# A nanobody against a Bacteroidota antibiotic biosynthesis monooxygenase

A tryptophan, the only aromatic residue of the site, sits on a helical face of this Bacteroidota antibiotic biosynthesis monooxygenase, near the edge of a strand. The binder is a nanobody that spans both features. All structures and outcomes here are computed, and none is measured.

Target sequence: MKKLTIVAKLKAQKGKESETRKALEALIPITLKEEGCLEYRLHVNTDNEGEFMFYENWTSHDLWQKHMNNTHLQDFVAKMDQFVDGDIDLSTWFEG

Starting nanobody: QVQLVESGGGLVQAGASLRLSCAASGSFDGITLAIMGWYRQAPGKQRELVAAINIDLGTTNYADSVKGRFTISRDRAKNMVYLQMNSLKPEDTAVYYCNFAFIRGGRLRSSWGQGTQVTVSS

This is the structural model for those sequences.
């Protein structure tokens, strides 16, 4: 199985930047304990405090998909329309 | 666009069973991750996850409060997801919503159904 890199980017709704950051930060400690999670780091855009990026590395695509199905991630996805502007931009990568 | 319609709700006595159905329709072309789930919301409470299933892998996840009593399943040919609810309790009373979370064109999106009421009397 190939190591999988995820780049996930999103924007908070205007006025919801702090709420969005808190929701994203809450995912970190639980996700780091998940099987296959090698790295899970939250970044903030240098020009826009309401734009966030997760840089993630997983031992396999299957374990990352399991993460996407876990309750803490699904709870976030269910609530994100209340504080995230639009969709999450999510790309997957292999090391070249 | 993906549209979801729930059915199967109703009024039942504690200890009874119900089966909820969620029919998904629309375009599914280009979807690379597809997770369907059931959520519920009781009056005055936040909406909470009940069960989720990865459509391709078949892996499932359940809230602790329903483990052993509820089973989520799918019929890929019919684009259906089911929630079998056994040993119902009054605290299971809620509006149950189907959710479809998916990745298409590098974007994670979700769609919600309109909900179906489940009421469990003591």
């Amino acid at each position: 199985m190939k190591k999988l890199t995820i780049v996930a980017k999103l924007k908070a709704q205007k006025g919801k930047e702090s709420e969005t950051r808190k929701a994203l930060e809450a995912l970190i400690p639980i996700t780091l304990k998940e099987e296959g999670c090698l790295e899970y780091r939250l970044h903030v855009n240098t020009d826009n405090e309401g734009e966030f990026m997760f840089y993630e590395n997983w031992t396999s695509h299957d374990l990352w998909q399991k993460h996407m199905n876990n309750t803490h991630l699904q709870d976030f996805v269910a609530k994100m329309d209340q504080f995230v502007d639009g969709d999450i931009d999510l790309s997957t990568w292999f090391e070249g | 666009q993906v549209q979801l319609v729930e059915s199967g709700g109703g009024l039942v006595q504690a200890g009874a069973s119900l089966r909820l159905s969620c029919a998904a329709s629309g375009s599914f072309d280009g979807i690379t991750l597809a997770i369907m789930g059931w959520y519920r919301q009781a009056p005055g409470k936040q909406r909470e996850l009940v069960a989720a299933i990865n459509i391709d892998l078949g892996t499932t996840n359940y809230a602790d409060s329903v483990k052993g009593r509820f089973t989520i399943s799918r019929d890929r040919a019919k684009n259906m997801v089911y929630l079998q609810m056994n040993s119902l309790k009054p605290e299971d009373t809620a509006v149950y919503y189907c959710n479809f979370a998916f990745i298409r064109g590098g974007r994670l999106r979700s769609s919600w159904g309109q909900g179906t009421q489940v009421t469990v009397s003591s």

Numbering runs sequentially along each chain, without an antibody scheme. Substitutions are always in the nanobody. Each mutant is built on and compared with the reference, the best design up to that point.

## CDR3 and the target's strand

Does I53L+R109Y hurt binding to the target?

Prediction: Yes, binding suffers. In CDR3, R109 forms a salt bridge with target D87, whereas tyrosine only rests against it. In CDR2, I53 grazes target N69, and leucine makes no lasting contact. The lost charge pairing is a plausible cause, though the two substitutions cannot be separated.

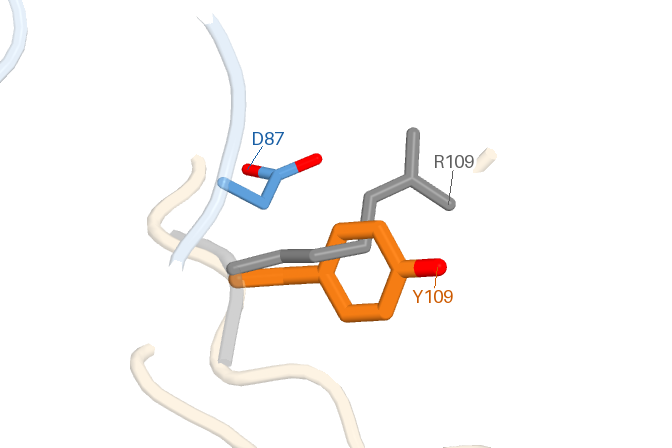
R109Y beside target D87, with the old side chain gray, the new one orange and the target's residues blue. Here and below, any dashes link polar atoms that lie close in one sampled model; the description keeps to bonds found in a majority of the models.

How does I35H+L108K affect the bound state?

Prediction: It is greatly destabilised. In the reference, I35 of CDR1 lies against target M68, N69 and Q74, while L108 of CDR3 meets target M68 and I88. The mutant cannot be placed reliably, so its contacts are unknown. Polar or charged groups probably suit these largely greasy surroundings poorly.

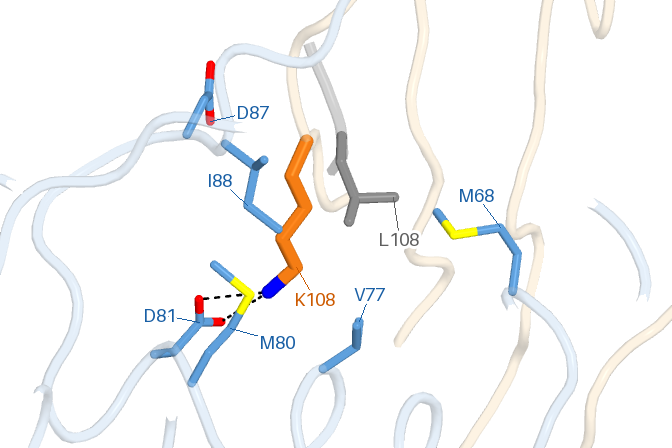
L108K with target M68, V77, M80, D81, D87 and I88.

Could N61S+L108F give the binder a tighter hold?

Prediction: Yes, a much tighter hold. F108 keeps leucine's contacts, including the backbone hydrogen bond to target I88, and also reaches target V77, M80 and L90. In CDR2, S61 retains the hydrogen bond to the backbone of target N69 but leaves N70. A ring filling a hydrophobic pocket is the likelier explanation, although neither substitution is tested alone. This mutant becomes the reference.

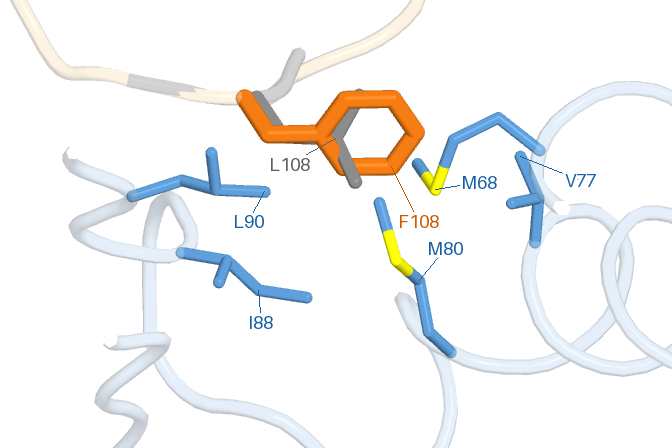
L108F among target M68, V77, M80, I88 and L90.

Is the G106M+R109Q mutant a stronger binder?

Prediction: No, it is weaker. In CDR3, M106 preserves glycine's backbone hydrogen bond to target L90 and adds contact with target S91. Q109 replaces the salt bridge to target D87 with a hydrogen bond, and binder N54 loses its bond to target Q65. A neutral amide may be a poorer partner for aspartate than arginine is.

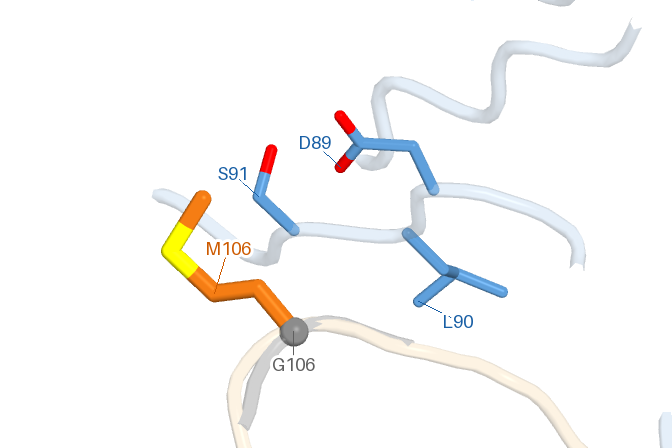
G106M beside target D89, L90 and S91.

Is there any binding benefit from I103F+R109A?

Prediction: None, and the pair is a major liability. In CDR3, I103 touches target W64 and L90, but phenylalanine keeps only L90. A109 still touches target D87 without the salt bridge. CDR2 also loses contacts with target Q65 and N69, suggesting a disturbance that spreads beyond the substituted loop.

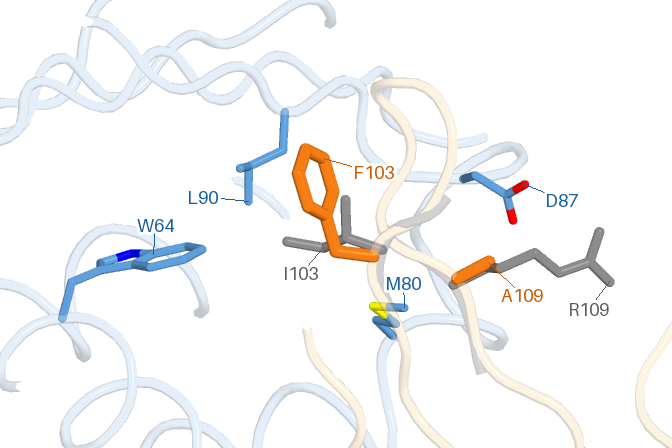
I103F+R109A with target W64, M80, D87 and L90.

## CDR2 and the helical face

Does T32Y+A52Y hurt binding?

Prediction: Yes, binding is poorer. Position 32 in CDR1 only brushes the target with either side chain. In CDR2, A52 skims target N69 and Q74, whereas Y52 presses against target Q74, D75 and A78 and hydrogen-bonds to D75. The pose shifts, and binder I35 leaves target M68 and N69 for V77. The bulky ring may win its contacts by displacing better ones.

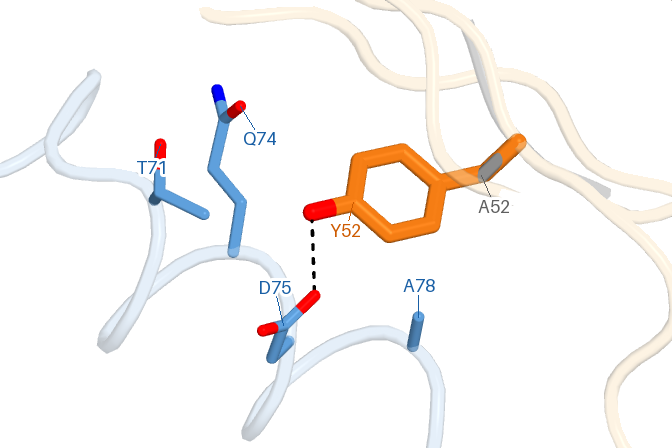
A52Y with target T71, Q74, D75 and A78, the old binder laid onto the new pose.

What is the impact of I53F on the bound state?

Prediction: It is destabilised. Either side chain at this CDR2 position only grazes target N69. Binder T59 loses its backbone hydrogen bond to that residue, but binder N54 and Q46 gain contacts with the target. The contacts therefore offer no clear explanation.

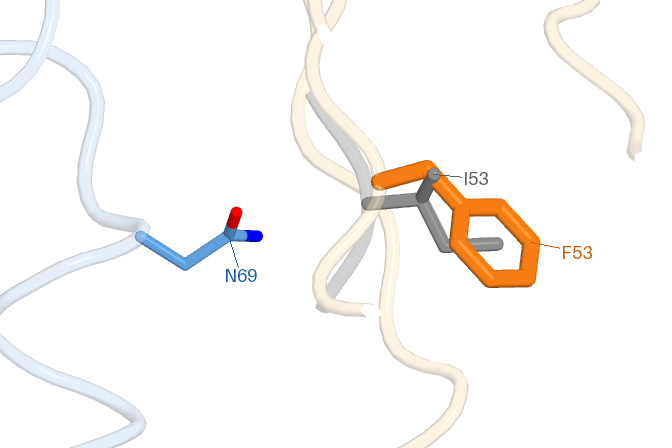
I53F near target N69.

Could I53H+T60I tighten the binder's hold?

Prediction: No, the hold stays similar, and the reference is unchanged. Both CDR2 positions remain at the fringe of target N69. In the framework, R47 gains a salt bridge with target D81, while Y39 loses its hydrogen bond to the backbone of target Q74. These gains and losses may offset each other.

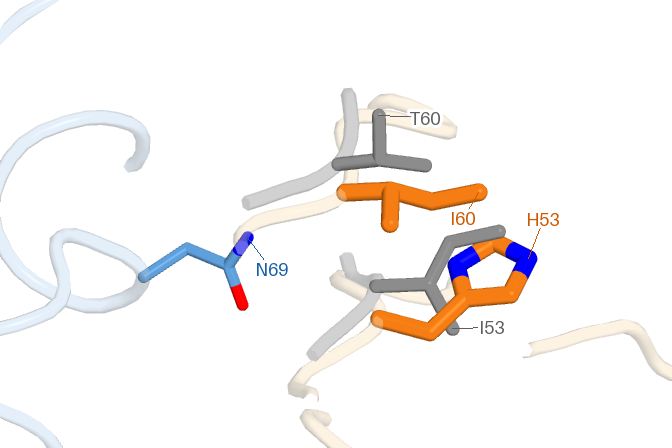
I53H+T60I near target N69.

Is the N54L mutant a stronger binder?

Prediction: Yes, stronger. In CDR2, N54 hydrogen-bonds to target Q65. Leucine gives up that bond, nestles against target Q65, K66 and N69, and makes a backbone hydrogen bond to N69. Nearby, binder L57 moves from target Q65 to D62, and binder T59 meets target K66.

With only one substitution, the gain belongs to leucine. Polar side chains have carbon-rich stems, and covering these may be worth more than an exposed hydrogen bond that competes with water. N54L joins the reference.

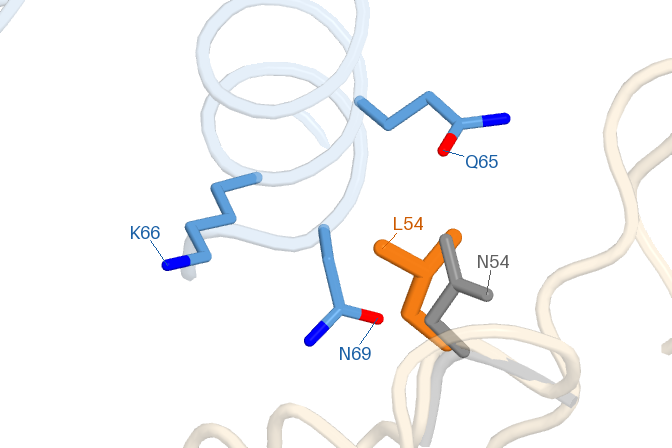
N54L against target Q65, K66 and N69.

Does I55V bring any binding benefit?

Prediction: No benefit, no harm. Neither isoleucine nor valine at this CDR2 position makes lasting contact with the target, so trimming one carbon plausibly matters little. Binder I53 gains a backbone hydrogen bond to target N69, but the substitution is not carried forward.

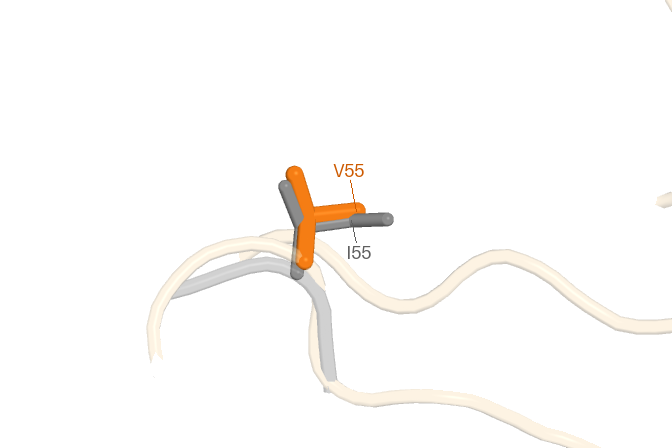
I55V, with no target residue close enough to be drawn.

## Across the helices and the strand

Does M36V+I103L hurt binding?

Prediction: No, it helps. Position 36 in CDR1 stays clear of the target before and after. L103 keeps isoleucine's contact with target L90 but releases W64, which binder L33 now touches. A subtle resettling of the loops is possible, but the contacts do not show which substitution matters. Both enter the reference.

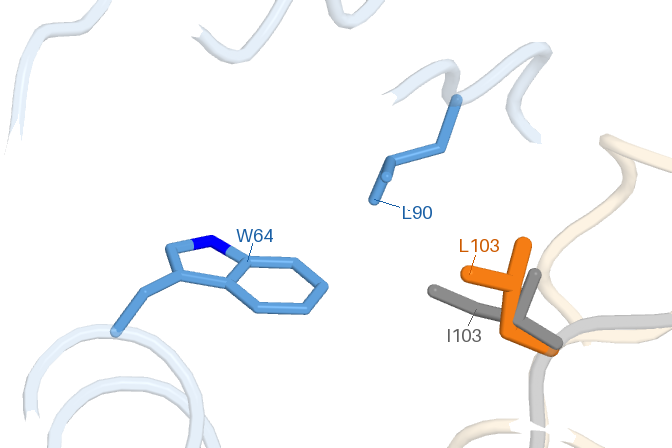
I103L with target W64 and L90.

How would you characterise the bound state with L54N+F108L?

Prediction: It is strongly destabilised. Both positions return to their starting residues. N54 trades leucine's snug contact with target Q65 and N69 for a hydrogen bond to Q65. L108 still meets target M68 and I88 but falls short of V77, M80 and L90. Backbone hydrogen bonds survive at both positions, which points to lost side-chain packing as the cost.

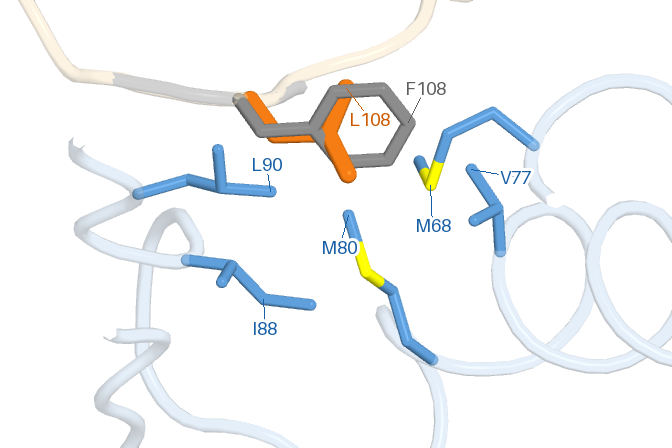
F108L among target M68, V77, M80, I88 and L90.

Could L54N+S110E give a tighter hold on the target?

Prediction: No, a much looser one. N54 again hydrogen-bonds to target Q65 in place of leucine's nonpolar contact, while staying against N69. In CDR3, S110 only skims target V77 and M80. Glutamate leans on M80 but brings its negative charge close to target D81. Repulsion probably adds to the cost of giving up leucine.

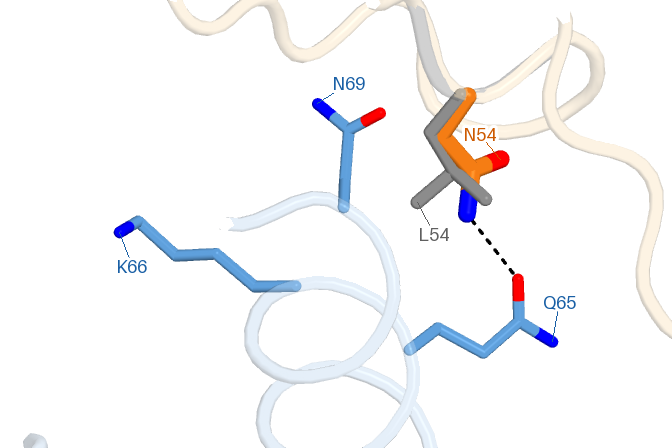
L54N beside target Q65, K66 and N69.

Is the I53V+G106N mutant a stronger binder?

Prediction: No, it binds about as well, and the reference stays. V53, like isoleucine, only brushes target N69. N106 maintains the backbone hydrogen bond to target L90 and adds a touch on S91. Position 106 seems to work mainly through its backbone, which would explain why a side chain adds little.

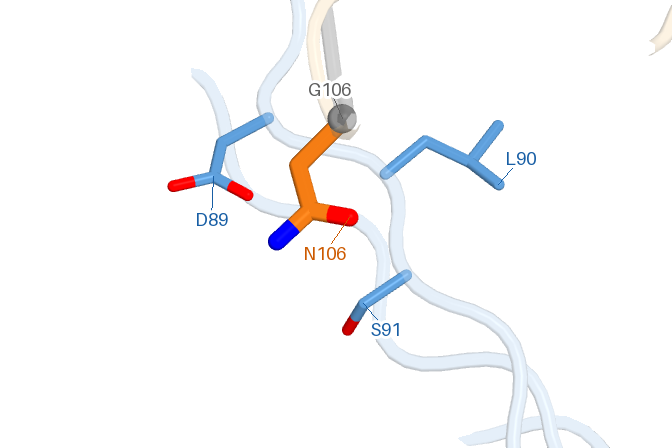
G106N beside target D89, L90 and S91.

Is there any binding benefit from T59Y+G106S?

Prediction: Neither benefit nor harm, and neither substitution is kept. In CDR2, Y59 reproduces threonine's contact with target K66 and its backbone hydrogen bond to N69. S106 holds the same backbone bond to target L90 as glycine. Bonds made by the main chain can often survive a change of side chain, as they do here.

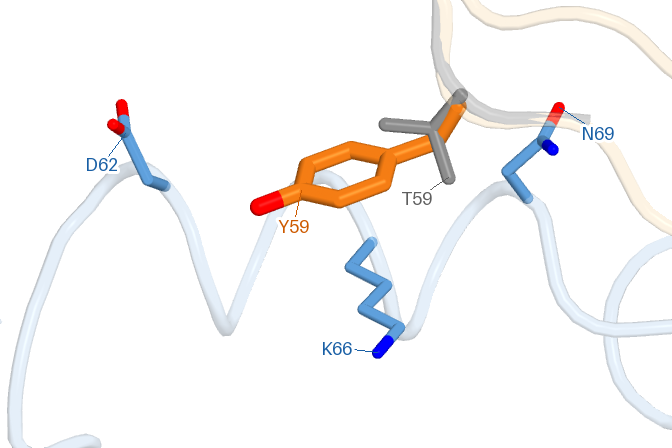
T59Y with target D62, K66 and N69.

Does F108M+S110N hurt binding?

Prediction: Yes, binding suffers. M108 keeps the backbone hydrogen bond to target I88, but of the pocket side chains that phenylalanine touches it retains only M68. N110 gains a hydrogen bond to the backbone of target V77, which serine merely skims. That bond apparently cannot make up for a poorly filled pocket.

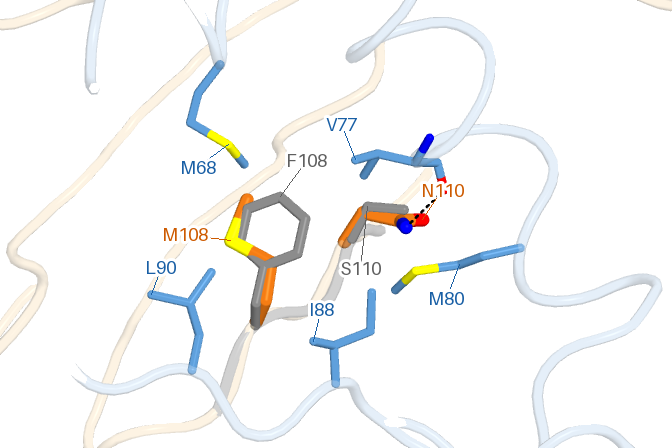
F108M+S110N with target M68, V77, M80, I88 and L90.

What does L54F+T59P do to the bound state?

Prediction: It is greatly destabilised. F54 still lies against target Q65 and N69 but lacks leucine's backbone hydrogen bond to N69. P59 keeps its own backbone bond there and loses target K66. Binder L33 also leaves target W64 and Q65, and binder L57 leaves D62. The larger ring, the rigid proline or both may distort CDR2 and unseat its neighbours.

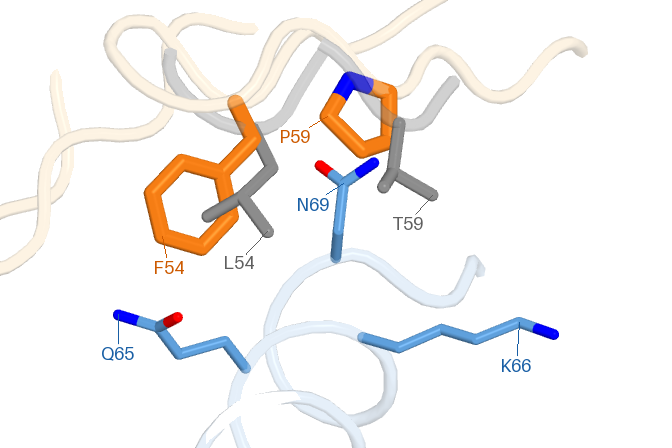
L54F+T59P with target Q65, K66 and N69.

## What this target wants from a binder

The best design overall carries M36V+N54L+N61S+I103L+L108F. It has a confidently modelled interface and is predicted to bind far better than the starting nanobody.

Final sequence: QVQLVESGGGLVQAGASLRLSCAASGSFDGITLAIVGWYRQAPGKQRELVAAILIDLGTTSYADSVKGRFTISRDRAKNMVYLQMNSLKPEDTAVYYCNFAFLRGGRFRSSWGQGTQVTVSS

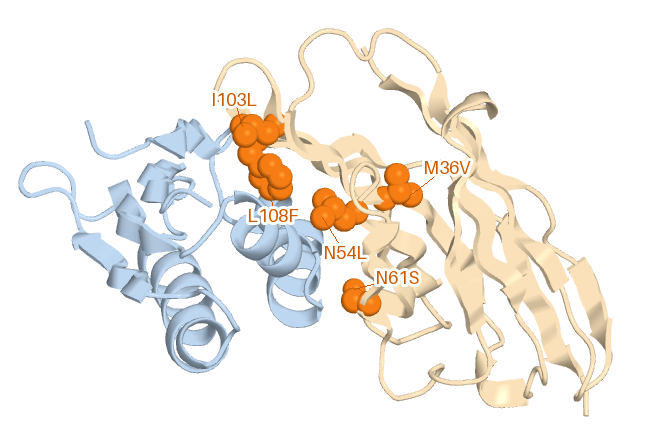
The whole final complex, with the target pale blue, the binder pale orange and side chains that differ from the start as orange spheres.

The predictions favor a large aromatic residue at binder position 108, filling the pocket of target M68, V77, M80, I88 and L90. Mutants with leucine, methionine or lysine there fare worse, though each also differs at another position. Binder position 54 favors leucine, laid against target Q65 and N69, and this is the clearest gain from a single substitution.

Around these anchors, the favored design has aliphatic L33, I35 and L103 over target W64, M68 and L90, with framework Y39, L49 and W112 along target T71, Q74 and A78. Binder positions 106 and 108 pair with the backbone of the target's strand, while 54, 59 and 61 hydrogen-bond to target N69. Arginine is worth keeping at binder position 109 beside target D87. Every mutant replacing it is predicted to be weaker, although each has a second substitution and the final model shows no salt bridge.

The predictions argue against phenylalanine at binder position 53. With less certainty, because the substitutions come in pairs, they also discourage polar or charged residues at 35 and 108, a negative charge at 110 near target D81, bulky rings at 52, 54 and 103, and proline at 59.